User: The target is a peptidase S24/S26A/S26B/S26C domain-containing protein from Ktedonobacteraceae, possibly just one domain: MGCPFIGEVGGGFPSPAEGWRERALDISELLQDHREATFYMVVWGDSMQGAGIADGDLVVVDRALEAQNESIIIALVNDGFLVKRYTQREDGAVILYSAHPRFPPLPIMPQATFEVWGVVTYVVRSLRPGSSLRARLQRWGRREEP

The starting binder is an antibody Fv: VH: QVQLQESGPGLVKPSETLSLTCTVSGFLGSRHQLHWVRQAPGKGLEWLGVIDIVGLDDYNTPFTSRLTISVDTSKNQFSLKLSSVTAADTAVYYCARDHLYVIEHWGQGTLVTVSS VL: EIVLTQSPDFQSVTPKEKVTITCRASQSVYGFVHWYQQKPDQSPKLLIKHADELMSGIPSRFSGSGSGTDFTLTINSLEAEDAATYYCQQSAGKPWTFGQGTKLEIK

Modelled complex:
Amino acid sequence: MGCPFIGEVGGGFPSPAEGWRERALDISELLQDHREATFYMVVWGDSMQGAGIADGDLVVVDRALEAQNESIIIALVNDGFLVKRYTQREDGAVILYSAHPRFPPLPIMPQATFEVWGVVTYVVRSLRPGSSLRARLQRWGRREEP
Amino acid sequence: QVQLQESGPGLVKPSETLSLTCTVSGFLGSRHQLHWVRQAPGKGLEWLGVIDIVGLDDYNTPFTSRLTISVDTSKNQFSLKLSSVTAADTAVYYCARDHLYVIEHWGQGTLVTVSS
Amino acid sequence: EIVLTQSPDFQSVTPKEKVTITCRASQSVYGFVHWYQQKPDQSPKLLIKHADELMSGIPSRFSGSGSGTDFTLTINSLEAEDAATYYCQQSAGKPWTFGQGTKLEIK
């Protein structure tokens, strides 16, 4: 079930009287390229803050996509999840990059267990003061099911 | 083409604050960080610190109390302020831009002399 | 802090000869070593990134190798314009550090 799409905002504000057509937009459908492979995760920490992904953000993850260089991914490294920028060198070596000066690159050693769990495609962030998606999701997860 | 240009006073008195600005021509994005590196006369290169386009910074340990790096992305500029300078801070100061943690572009450098 | 030690500090070299400069890290830096050339009164110029990736526009006589703690910059058939100071630099750990430099001169 969607909400109306009203157009663009900024320097070219549309007139309501111009052939404007109201259409219902379902954000979940807009953001799902592969419906059965789309997942949501909450980010912890600030290692990707320079890429616009902050602690407490919700990320949309597509597990059907193949990671390419510069893809932001959810990596599974030694049974831990990380959000990083993916790079594979021509010799096959994988390097995971942060987007924060205090976090150095993470090379994936041959003996490590490593998997690209999914590719991050979108970020959703609460801009409301005092509100966080993490807290909202915790309450959502605790609701009694019928 | 990416170009970096340092600007600021070439002479600073001891105990005062050294202040430099770097103007970057070209794209600055989330894959870039902005560095200050200096080179005392006849000496090697010394990394001072880094800042990214959202203002997240980090500094070489000896400078954490005296060095501030800031960025103004609306002007494509970043700056260095080094307080309480001494003759030991006399150096050529370079600004530089990295891409994915590799410094690929350097400014031409500006000599700053600390002298009374 | 990761210390990078270059060898030699200085070398006087005949044109057309092969030059080898080494860089040793005090702990593993994996492949995150980068090589810079600095000519007198000029800013540093990136030659090689990630130990062995030659930058666009750099002559093919330059090459790099190594991983872990031991790295090498090689200049095959030295040209007169290669007289400069060469620095290795690591980006594996903070603070970022440079080697002390290797000055090459032409005999």

How does it sit?

Expert: Numbering each chain sequentially, the heavy-chain loops meet the target's Pro101 loop and its strand residues Glu70, Arg85 and Tyr97. Light-chain Tyr30 and Phe32 lie against target Pro107, while light-chain Asp52 and Glu53 pair with target Arg89. Nothing is measured in a lab: the structures are predicted, and each effect is judged from the computed interface.

User: What does heavy-chain Asp52Glu do?

Expert: This CDR-H2 aspartate rests on target Pro101. The mutant ranks worse than the start. It has no reliable pose, but the longer side chain may crowd the target loop.

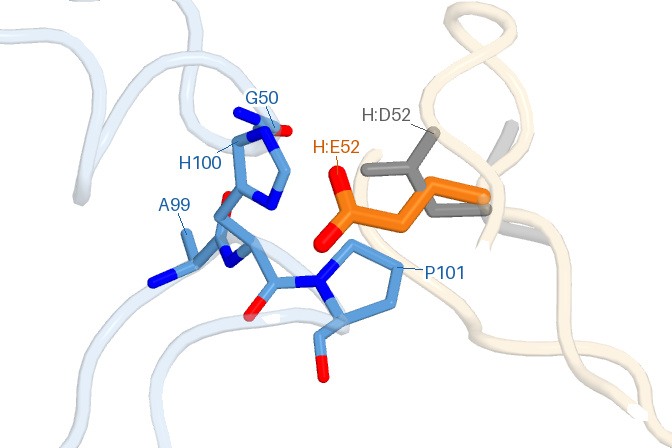
Heavy-chain Asp52Glu overlaid on the starting pose near target His100 and Pro101, with the old side chain gray, the new one orange and target residues blue. Dashes in these pictures mark polar contacts in a single prediction; the discussion ignores those that don't recur across predictions.

User: And heavy-chain Gln33Val?

Expert: Gln33, in CDR-H1, also touches target Pro101. Predicted affinity is lower. The new contacts are uncertain, though a short, branched valine may fail to reach the proline.

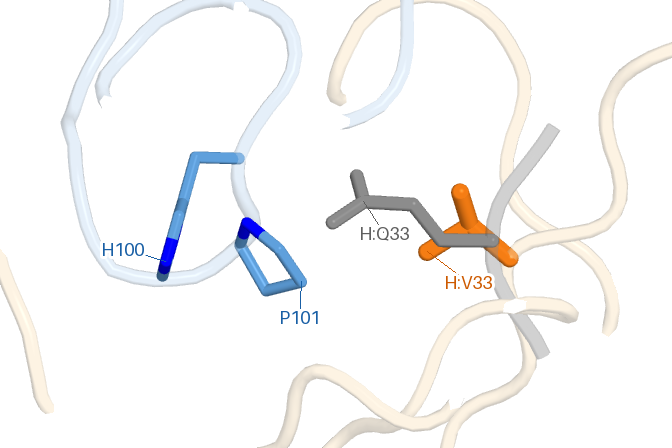
Heavy-chain Gln33Val beside target His100 and Pro101.

User: What about heavy-chain Leu56Phe?

Expert: Leu56 of CDR-H2 nestles against target Gln49, His100 and Pro101. This swap comes out behind in the prediction, with no dependable placement. Both residues are hydrophobic, so the ring's size or shape is the likelier problem.

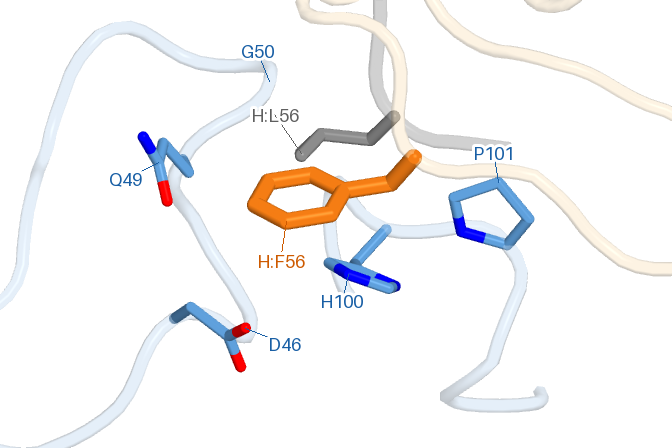
Heavy-chain Leu56Phe with target Gln49, His100 and Pro101.

User: How does light-chain Ala92Ser fare?

Expert: Ala92, in CDR-L3, only grazes target Pro104. The mutant ranks about the same, so the start remains the current lead. Serine is just as peripheral, which may be why. Heavy-chain His99 and Leu100 pick up contacts with target Glu70, to no evident benefit.

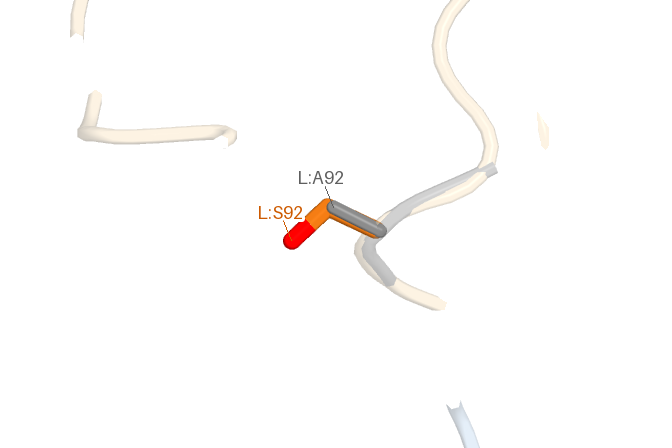
Light-chain Ala92Ser, with no target residue close enough to draw.

User: What happens with heavy-chain Asp58Trp?

Expert: Asp58, in CDR-H2, lies against target Arg102 and forms a salt bridge with it. The mutant is expected to be a weaker binder. Its pose is unresolved; tryptophan gives up the charge pairing and may be too bulky here.

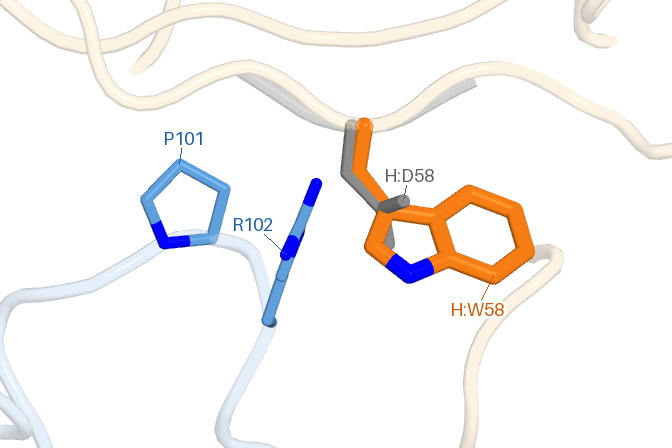
Heavy-chain Asp58Trp overlaid on the starting pose by target Pro101 and Arg102.

User: And heavy-chain Ser30Tyr?

Expert: Ser30 of CDR-H1 hydrogen-bonds to target Arg85. The swap ranks worse and yields no trustworthy pose. Tyrosine keeps a hydroxyl, but probably holds it too far out to make the same bond.

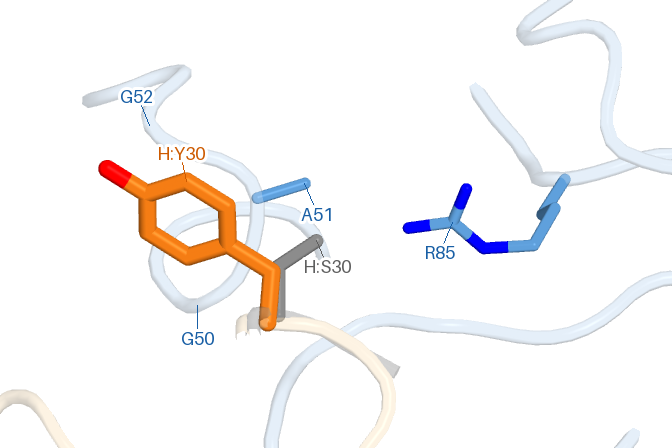
Heavy-chain Ser30Tyr near target Ala51 and Arg85.

User: What of heavy-chain Asp52Tyr?

Expert: This replaces the aspartate lying on target Pro101, and predicted affinity is lower. The geometry is unclear, but glutamate and tyrosine are both larger than aspartate, which suggests limited room.

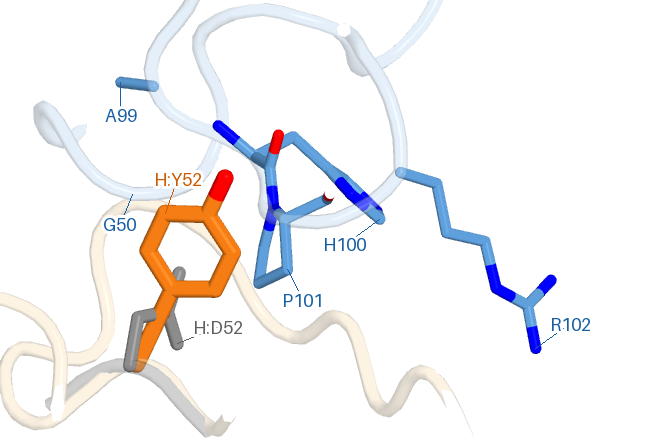
Heavy-chain Asp52Tyr overlaid on the starting pose near target His100, Pro101 and Arg102.

User: How about heavy-chain Asp58Ala?

Expert: The aspartate here is the one salt-bridged to target Arg102. The mutant comes out ahead in the prediction and becomes the current lead. Ala58 touches target Pro101, while heavy-chain Leu100 gains contact with target Glu70 and heavy-chain Tyr101 with target Pro104. That salt bridge thus seems dispensable: a small residue may let the loops settle where tryptophan would obstruct them.

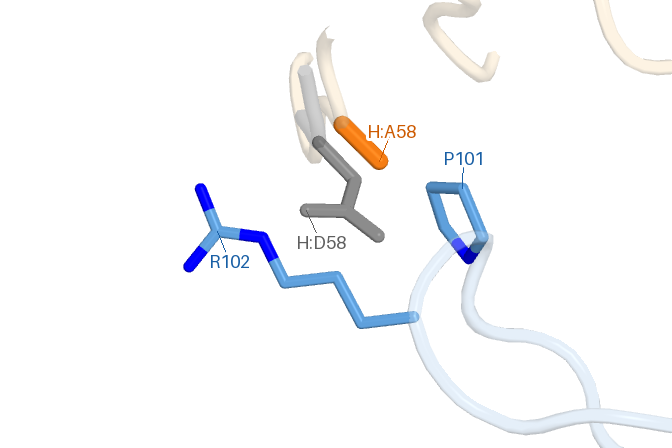
Heavy-chain Asp58Ala beside target Pro101 and Arg102.

User: On that background, what does heavy-chain Tyr101Phe do?

Expert: Tyr101, in CDR-H3, sits against target Tyr97, Pro104 and Pro105 and hydrogen-bonds to the backbone of target His100 and Phe103. Predicted affinity is far lower, and no reliable pose emerges. Phenylalanine lacks only the hydroxyl, which points to those backbone bonds as important.

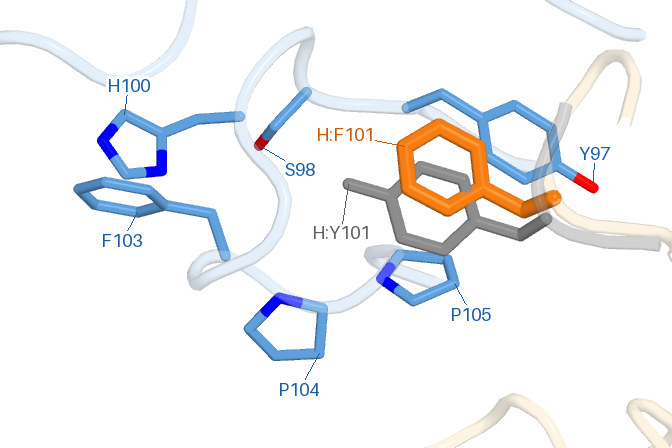
Heavy-chain Tyr101Phe overlaid on the lead's pose among target Tyr97, His100 and Phe103.

User: And heavy-chain Tyr101Ile?

Expert: This exchanges the same ring and its backbone bonds for a branched aliphatic group. The mutant ranks far worse. Its contacts cannot be assigned, but hydrophobicity alone appears insufficient.

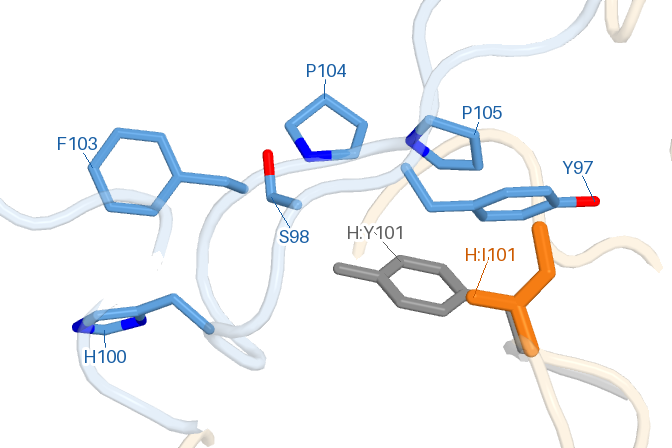
Heavy-chain Tyr101Ile overlaid on the lead's pose near target Tyr97, Pro104 and Pro105.

User: What about heavy-chain Tyr101His?

Expert: Histidine puts a smaller polar ring where tyrosine meets the target backbone. It is expected to be a much weaker binder, with uncertain placement. Histidine can hydrogen-bond, but probably cannot match tyrosine's reach.

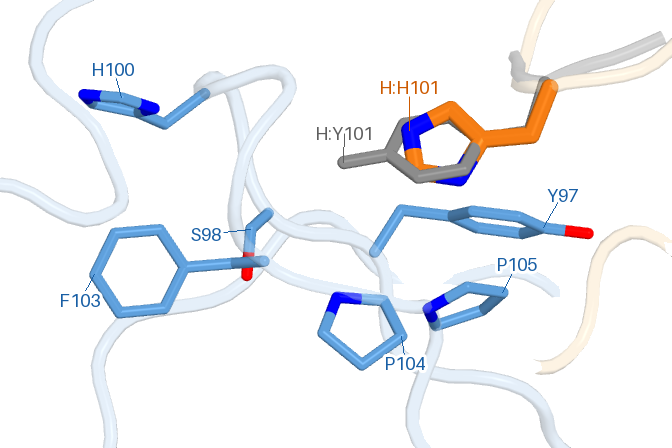
Heavy-chain Tyr101His with target Tyr97, His100 and Phe103.

User: How does heavy-chain Ser30Asp fare?

Expert: In the current lead, Ser30 touches target Ala51 and hydrogen-bonds to target Arg85. The mutant ranks far better, and the swap is carried forward with Asp58Ala. Aspartate keeps the Ala51 contact and forms a salt bridge with Arg85, although heavy-chain Ala58 leaves target Pro101. A short acid probably suits this spot because it complements Arg85 and may offset the nearby positive charge of heavy-chain Arg31.

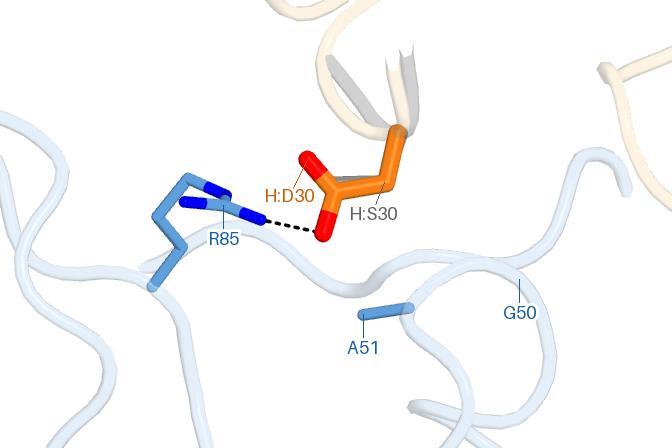
Heavy-chain Ser30Asp beside target Ala51 and Arg85.

User: What happens with heavy-chain Arg31Trp?

Expert: Arg31 of CDR-H1 lies against target Glu70 and Arg85, forming a salt bridge with the former while sharing the latter's charge. The swap comes out far behind in the prediction, without a dependable pose. Losing the bridge, adding a bulky ring, or both may outweigh any relief from repulsion.

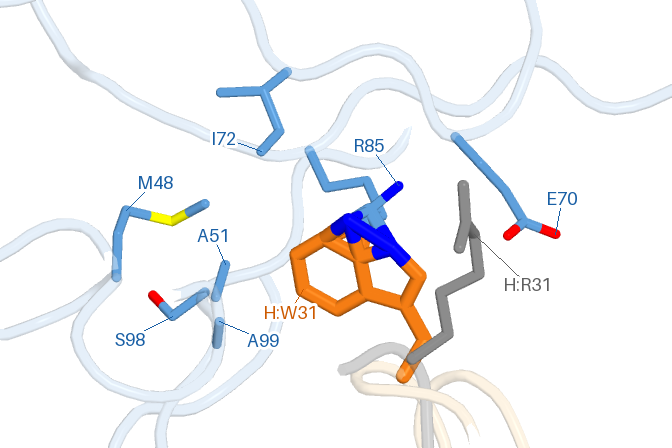
Heavy-chain Arg31Trp near target Glu70, Ile72 and Arg85.

User: And heavy-chain Leu100Tyr?

Expert: Leu100, in CDR-H3, contacts target Glu70 and Tyr97. Predicted affinity is much lower. Tyrosine keeps both contacts and reaches target Arg85, and light-chain Glu53 now leans on target Arg89. However, heavy-chain His99 loses the hydrogen bond it makes to Glu70 in the current lead. The larger ring may disturb this polar cluster despite touching more of it.

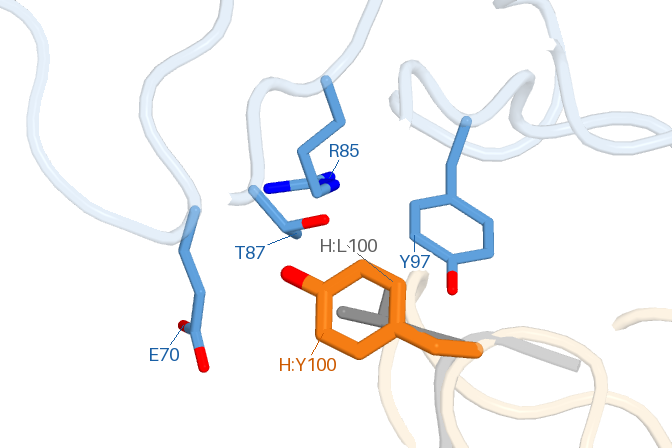
Heavy-chain Leu100Tyr among target Glu70, Arg85 and Tyr97.

User: What does light-chain Asp52Glu do?

Expert: This CDR-L2 aspartate forms a salt bridge with target Arg89. The mutant ranks worse. Glutamate loses the bridge and lies near target Asp91, so the extra length seems to trade attraction for repulsion.

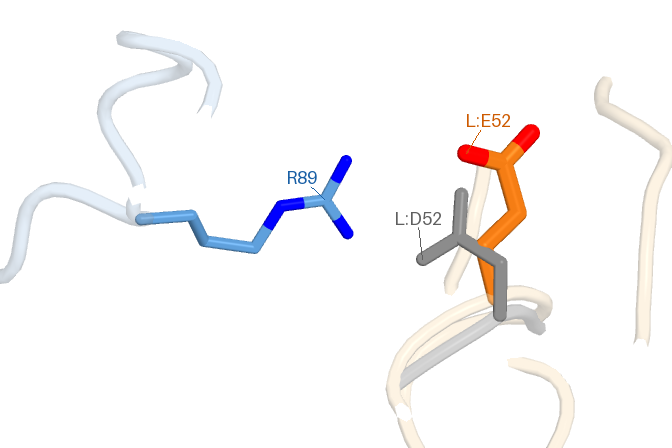
Light-chain Asp52Glu with target Arg89.

User: How about light-chain Lys94Thr?

Expert: Lys94, in CDR-L3, hydrogen-bonds to the backbone of target Pro101. The mutant is expected to be a stronger binder and becomes the current lead. Threonine keeps that bond, heavy-chain Tyr101 gains contact with target Ser98, and heavy-chain Asp52 comes off target Pro101. Removing a positive charge near target Arg102 may help, though the contacts offer no clear explanation.

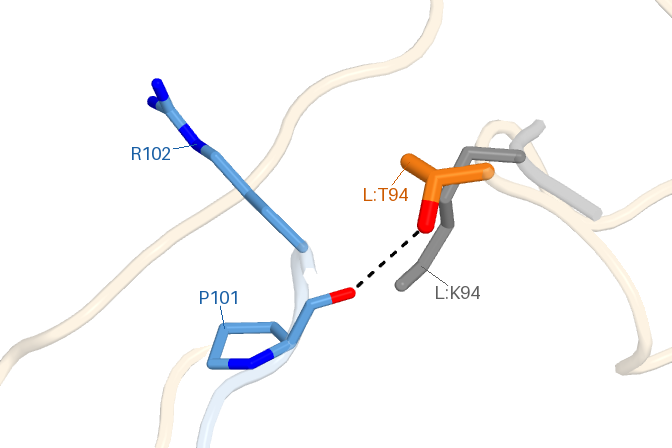
Light-chain Lys94Thr beside target Pro101 and Arg102.

User: Which design ranks best overall?

Expert: The one combining heavy-chain Ser30Asp + Asp58Ala with light-chain Lys94Thr. It ranks far better than the start, and its interface is predicted with moderate confidence.

Its sequence is: VH: QVQLQESGPGLVKPSETLSLTCTVSGFLGDRHQLHWVRQAPGKGLEWLGVIDIVGLDAYNTPFTSRLTISVDTSKNQFSLKLSSVTAADTAVYYCARDHLYVIEHWGQGTLVTVSS VL: EIVLTQSPDFQSVTPKEKVTITCRASQSVYGFVHWYQQKPDQSPKLLIKHADELMSGIPSRFSGSGSGTDFTLTINSLEAEDAATYYCQQSAGTPWTFGQGTKLEIK

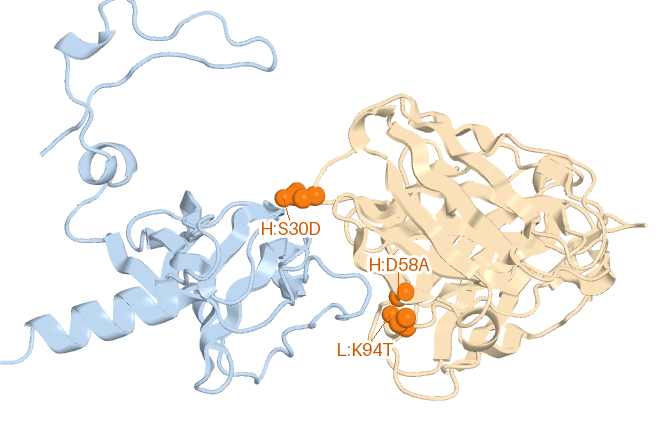
The whole final complex, with the target pale blue, the binder pale orange and side chains that differ from the start as orange spheres.

User: What does this target want from a binder?

Expert: The predictions favor tyrosine at heavy-chain 101, with its ring against target Tyr97 and the nearby prolines and hydrogen bonds to the loop backbone. Phenylalanine, isoleucine and histidine all fall far short. They also favor well-placed opposite charges: heavy-chain Asp30 for target Arg85, heavy-chain Arg31 for target Glu70, and light-chain Asp52 for target Arg89.

Around target Pro101, they prefer heavy-chain Gln33, Asp52 and Leu56, a small alanine at heavy-chain 58, and threonine at light-chain 94. Target Arg102 pairs with heavy-chain Asp57 in the final model, so an acid at 58 appears unnecessary.

They disfavor the bulky aromatics tried at heavy-chain 30, 31, 52, 56, 58 and 100, valine at heavy-chain 33, and lengthening either chain's Asp52 to glutamate. On this surface, the reach of a side chain seems to matter alongside its chemistry.